A minibinder against a cytochrome P460 family protein

The surface covered by the binder was a stretch of beta strands and adjoining loops on a cytochrome P460 family protein from Bradyrhizobium. Aromatic and aliphatic side chains lay along the strands, with charged residues around them. All structures and binding effects described here were computed with a model rather than measured.

Target sequence: MFVGSPLTPNALNGGKANFPEFHNVYIEPGSYEIYKKTGEFPEGTIFFKELQLTLPAENPDGSRTEASGRGFFPGKLNGADVTVKDSKRYADTGGWGYYNFNHHEPKAPTAELQPKSECAFCHMASAKKDDVWTQFYPLLDK

Starting binder, 65 residues: SRYVEVFYDILTPAGERFRAYYDEEIQRVIGLYRVSPEEDPDFAEDFPDDDPDKLKIKFRRRRRR

Structure prediction before any mutation:
Amino acid sequence: MFVGSPLTPNALNGGKANFPEFHNVYIEPGSYEIYKKTGEFPEGTIFFKELQLTLPAENPDGSRTEASGRGFFPGKLNGADVTVKDSKRYADTGGWGYYNFNHHEPKAPTAELQPKSECAFCHMASAKKDDVWTQFYPLLDK
Amino acid sequence: SRYVEVFYDILTPAGERFRAYYDEEIQRVIGLYRVSPEEDPDFAEDFPDDDPDKLKIKFRRRRRR
């Protein structure tokens, strides 16, 4: 189920991303229905985040000018992130495992658990509910 | 095309099975679902067994039945 598609400028990635990208976020529907009813994400909740570059920049802020106006427009995929709830396995990271993988193109068929300092740190410090950015998505903002 | 299903198959370290369907025509993931063992008994067949703490993920193309 589609959750939302925030645009993240490169600055929030420690300056390593030179290009803005959309994060197309999905949740498994069964877990969403439980969250909607109870206010809590159940064990085994999964988010899938599709990383999508913008079309090439024409302006210093990374935007371009098209017939529809100045903005950011969907480009090539740049990999994906997976986030899974398992309170026992991921106790050190608030019950969530954070996994990054490059595109669906030829990488190893595995993703390694990200260290706390990479993903979980920001989620644990600033996410509104259960380390999930619920404040960014009307669907999740309870 | 509508006769080919494209998806990410995801096996968590806890043994949970998920599928993210990808539509090649619109170039986007369209949904994320749990996969029961009855729906695909061969789901994990091509995954490596060498590290139980890794998340297994594979991009697949499959013709519809």

The first trial changed binder leucine 32 to isoleucine, and engagement with the target was predicted to be enhanced. On the binder's third strand, both residues lay against target Tyr26, Ile27, Glu28, Ile46 and Phe48, although isoleucine lost touch with Phe47. Binder Arg34 gained a salt bridge to target Glu28 and a hydrogen bond to the Gly44 backbone. Isoleucine's beta branch may have steadied the strand. This design became the current lead.

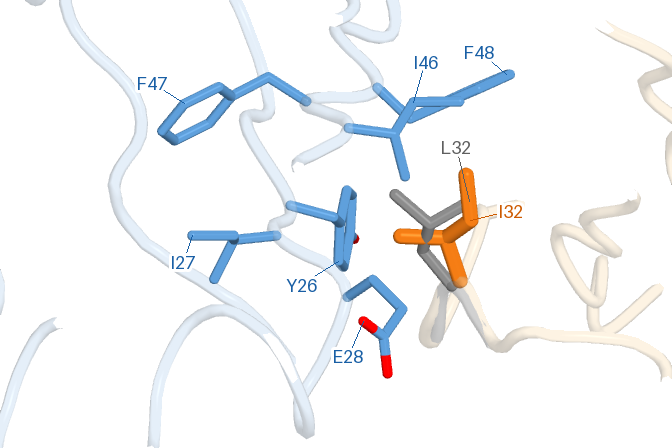
Leucine 32 to isoleucine near target Tyr26, Ile46 and Phe48, with the old side chain gray, the new one orange and the target blue. In every panel, a dashed line is a polar contact in that particular model; the text counts only contacts that most of the models share.

The aspartate 53 to glutamate variant was set against the current lead, and its predicted binding was indistinguishable. The longer loop residue kept the salt bridge to target Arg89 but lost a backbone hydrogen bond to Tyr99. Either acid apparently served, and aspartate stayed.

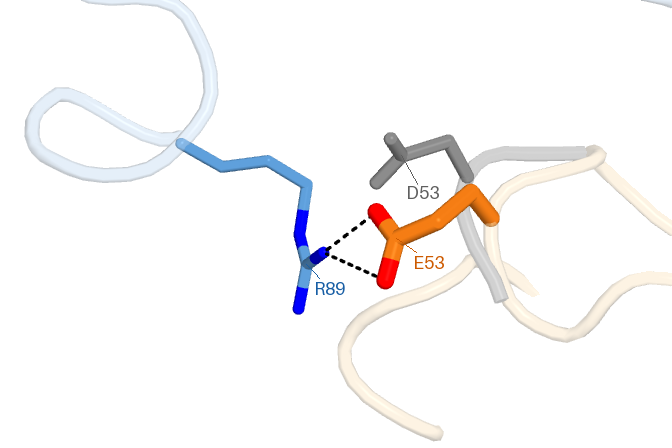
Aspartate 53 to glutamate beside target Arg89.

For alanine 20 to threonine with proline 48 to serine, the predicted effect on affinity was detrimental. Position 20, on the second strand, still touched target Phe48, whereas the binder's loop serine gave up proline's contacts with target Pro109 and Thr110. A looser loop or a polar group beside the aromatic ring could have been responsible. Neither change was kept.

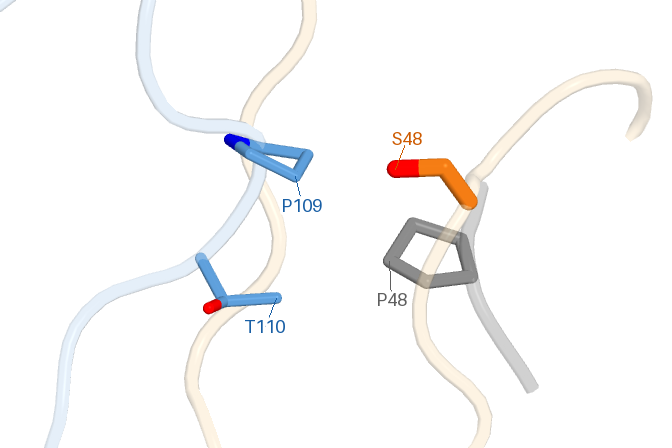
Proline 48 to serine near target Pro109 and Thr110.

With proline 13 to leucine, glutamate 16 to methionine and leucine 55 to lysine, the modelled interaction suffered severely, and the binder could not be placed reliably. Binder Pro13 had rested against target Arg89, Glu16 had only grazed the surface, and Leu55 had lain against target Val82 and Tyr99. Putting a charge into that hydrophobic contact was a plausible cause, though not an isolated one. All three were discarded.

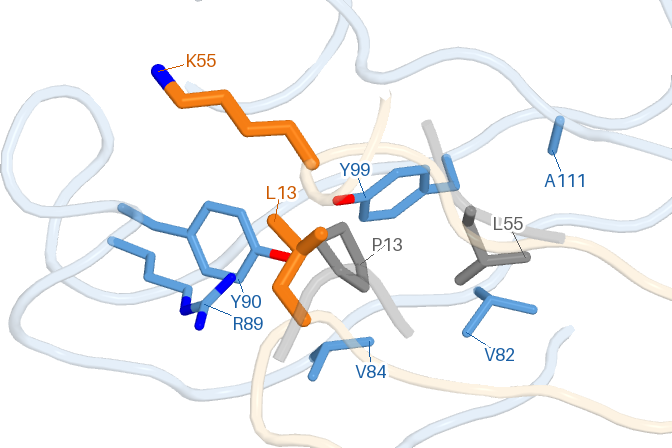
Proline 13 to leucine and leucine 55 to lysine, with target Val82, Arg89 and Tyr99.

As a variant of the current lead, lysine 54 to serine was predicted to bind equally well. The loop lysine had leaned on target Thr110 and Glu112, while serine only brushed the area. Those contacts seemed to contribute little, and the lead was unchanged.

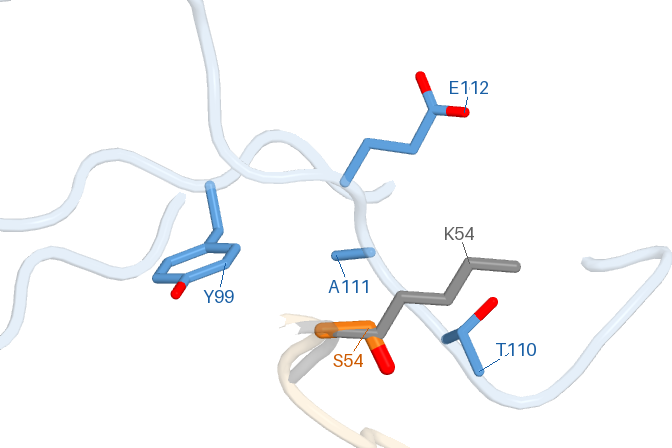
Lysine 54 to serine near target Thr110 and Glu112.

When the binder took on tyrosine 8 to tryptophan, glutamate 16 to aspartate and isoleucine 32 to leucine, its predicted engagement was preserved. Tryptophan, on the first strand, kept target Phe48 and Phe101 and added Ala80, while position 16 remained peripheral. Leucine touched the same residues as isoleucine, but binder Arg34 lost its polar links. Gains and losses may have cancelled, and nothing was carried forward.

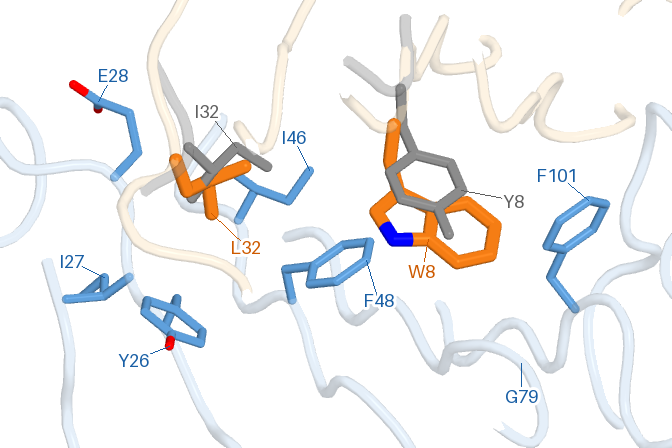
Isoleucine 32 to leucine and tyrosine 8 to tryptophan, with target Ile46, Phe48 and Phe101.

Compared with the current lead, the arginine 34 to tyrosine variant showed inferior computed binding. Tyrosine still lay against target Glu28 but formed neither the salt bridge to it nor the hydrogen bond to Gly44. A neutral ring probably suited this acidic spot less well than a flexible cation, and arginine remained.

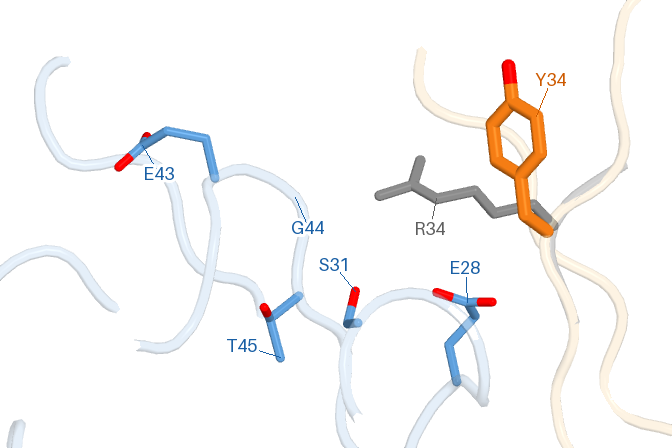
Arginine 34 to tyrosine near target Glu28 and Gly44.

The expected effect on affinity of glutamine 27 to glycine, valine 29 to threonine and isoleucine 57 to leucine was beneficial. Threonine, on the third strand, retained valine's backbone hydrogen bonds to target Tyr26 and Glu50 and its contacts with Tyr26 and Phe48, and added a side-chain hydrogen bond to Glu50. Position 27 stayed marginal, and position 57 still met target Phe101. The new hydroxyl offered an explanation, but credit could not be divided. All three entered the current lead.

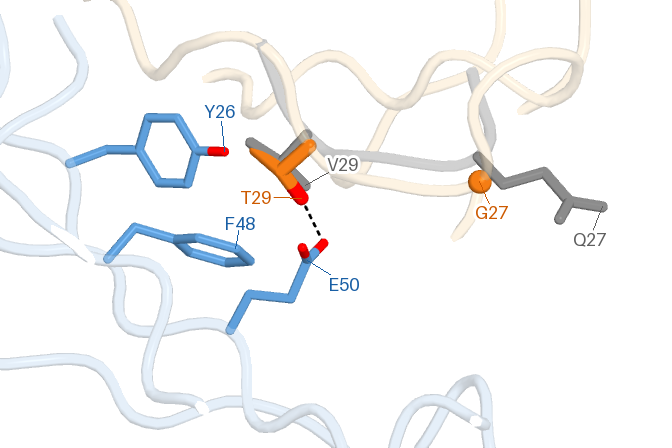
Valine 29 to threonine and glutamine 27 to glycine, with target Tyr26, Phe48 and Glu50.

The predicted interaction was unaffected by isoleucine 32 to methionine with arginine 34 to lysine. Methionine extended the contacts to target Glu28 and Phe47, while lysine kept a positive charge beside Glu28 but lost the hydrogen bond to Gly44. The pair appeared to conserve the essential chemistry and was not adopted.

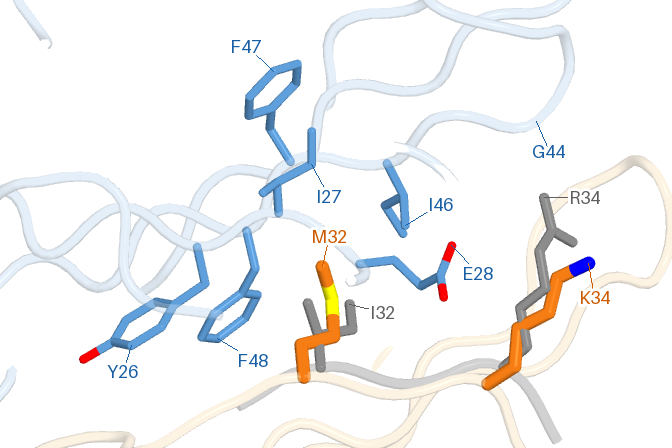
Isoleucine 32 to methionine and arginine 34 to lysine, with target Glu28, Gly44 and Phe47.

Isoleucine 26 to leucine with lysine 54 to arginine gave a stronger predicted binder than the current lead. Loop position 26 made no lasting target contact in either form. Arginine reached target Ala111 as well as Thr110 and Glu112, and formed a salt bridge with the glutamate. Its broad guanidinium group may have engaged this loop better, although it was not tested alone. Both changes were kept.

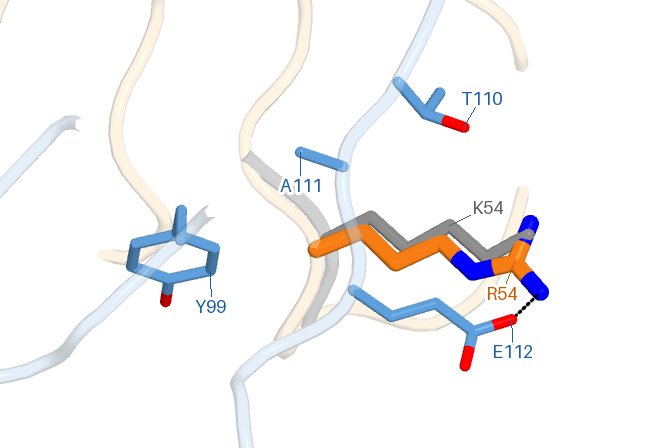
Lysine 54 to arginine beside target Thr110, Ala111 and Glu112.

Once the binder took on tyrosine 8 to leucine, aspartate 46 to glutamine and aspartate 50 to asparagine, its modelled engagement was enhanced. Tyrosine had by then turned toward target His103 and Lys107, hydrogen bonding to the backbone of Asn102 and Ala108. Leucine instead settled against target Phe48 and Phe101, a natural setting for a nonpolar side chain. The two loop changes removed negative charge without forming contacts and might also have helped. This variant became the current lead.

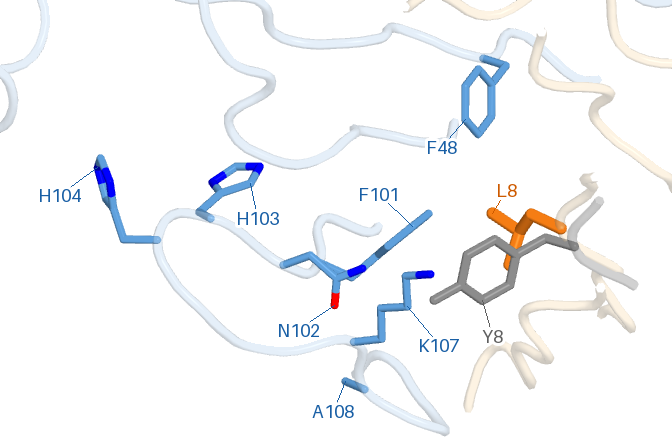
Tyrosine 8 to leucine among target Phe48, Phe101, His103 and Lys107.

Set against the current lead, the phenylalanine 18 to valine variant was inferior in predicted binding. From the second strand, the ring had spanned target Glu28 and Ile46, whereas valine reached only Ile46. The smaller residue presumably covered too little surface, and phenylalanine was retained.

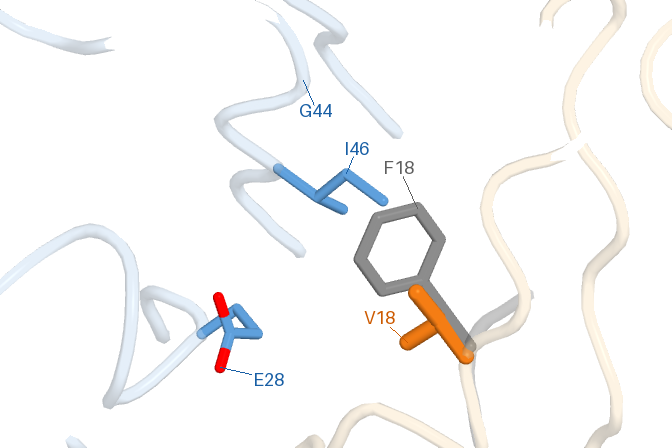
Phenylalanine 18 to valine near target Glu28 and Ile46.

The computed effect on affinity of threonine 29 to serine was strongly detrimental. Serine held on to target Tyr26 but lost Phe48 and both the backbone and side-chain hydrogen bonds to Glu50. A hydroxyl alone was evidently insufficient. Since valine had also maintained the backbone bonds, beta branching probably held this segment in place. Threonine stayed.

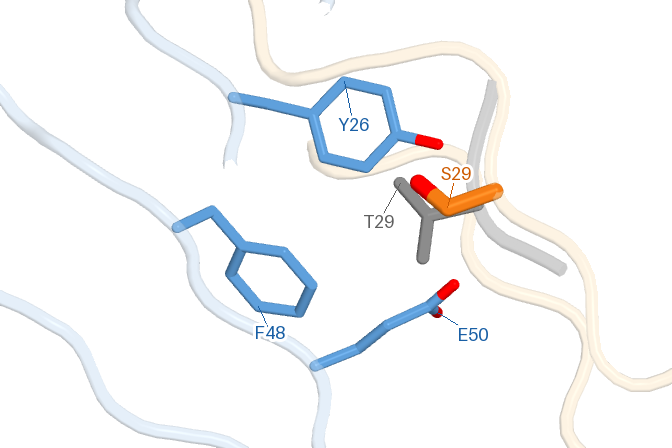
Threonine 29 to serine with target Tyr26, Phe48 and Glu50.

With isoleucine 32 to leucine, now made alone, the predicted interaction suffered. Leucine touched more of the target, adding Glu28 and Phe47, so the contacts did not explain the loss. The result agreed with the first trial and suggested a preference of shape or strand propensity. Isoleucine was kept.

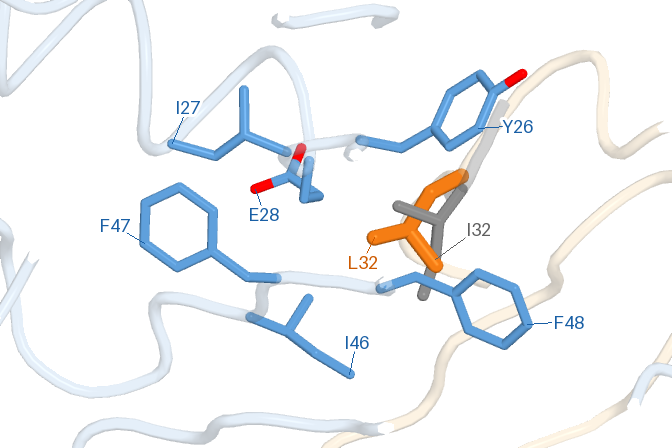
Isoleucine 32 to leucine near target Glu28, Ile46, Phe47 and Phe48.

As a variant of the current lead, leucine 57 to phenylalanine was expected to be an equally effective binder. On the fourth strand, the ring kept target Phe101, Thr110 and the backbone hydrogen bond to Pro109, and spread onto Pro106 and Pro109. The site seemed to accommodate extra bulk without rewarding it, and leucine remained.

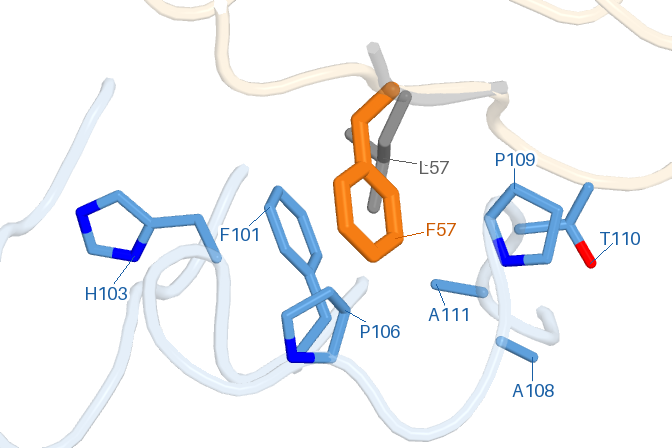
Leucine 57 to phenylalanine near target Phe101, Pro106, Pro109 and Thr110.

When the binder took on leucine 55 to histidine, its engagement was predicted to be impaired. Leucine had rested against target Val82 and Tyr99 while its backbone paired with Ala111. Histidine merely grazed Tyr99, and binder Asp53 lost its salt bridge to target Arg89. The polar ring probably fitted this hydrophobic site poorly, and the change was dropped.

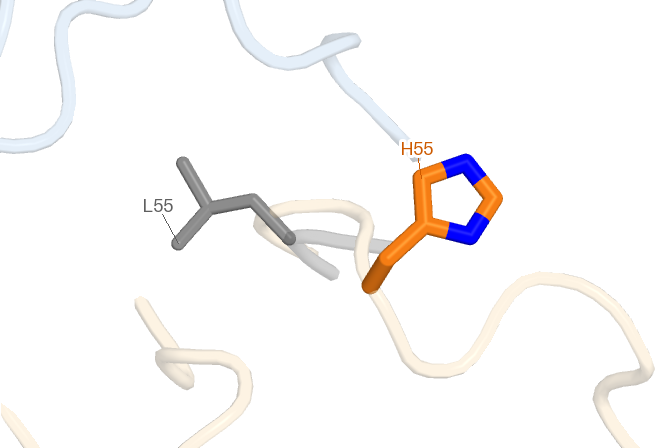
Leucine 55 to histidine, with the old binder laid onto the new pose.

The best design overall came from the eleventh trial and was predicted to bind far better than the start, with a confidently modelled interface. It carried Leu8, Leu26, Gly27, Thr29, Ile32, Gln46, Asn50, Arg54 and Leu57.

Final binder: SRYVEVFLDILTPAGERFRAYYDEELGRTIGIYRVSPEEDPDFAEQFPDNDPDRLKLKFRRRRRR

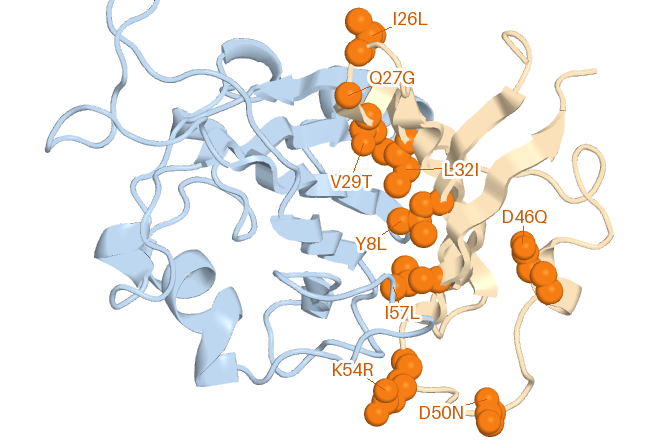
The final complex, with the target pale blue, the binder pale orange and side chains that differ from the start as orange spheres.

The predictions favored hydrophobic cover over target Tyr26, Ile46, Phe48 and Phe101, secured by backbone hydrogen bonds from the binder's third and fourth strands. Binder position 29 called for a beta-branched residue, with threonine also able to bond to target Glu50. Isoleucine was preferred to leucine at binder position 32, a large ring to valine at 18, and leucine at 55 against target Val82 and Tyr99. Leucine served at 8 and 57, though neither was tested alone against the starting residue. Around this core, the favored binder placed positive charges at 34 and 54 opposite target Glu28 and Glu112, and an acid at 53 opposite Arg89. The predictions argued against shrinking positions 18 or 29, putting a polar side chain at 55 or tyrosine at 34, and assuming that more contacts meant tighter binding.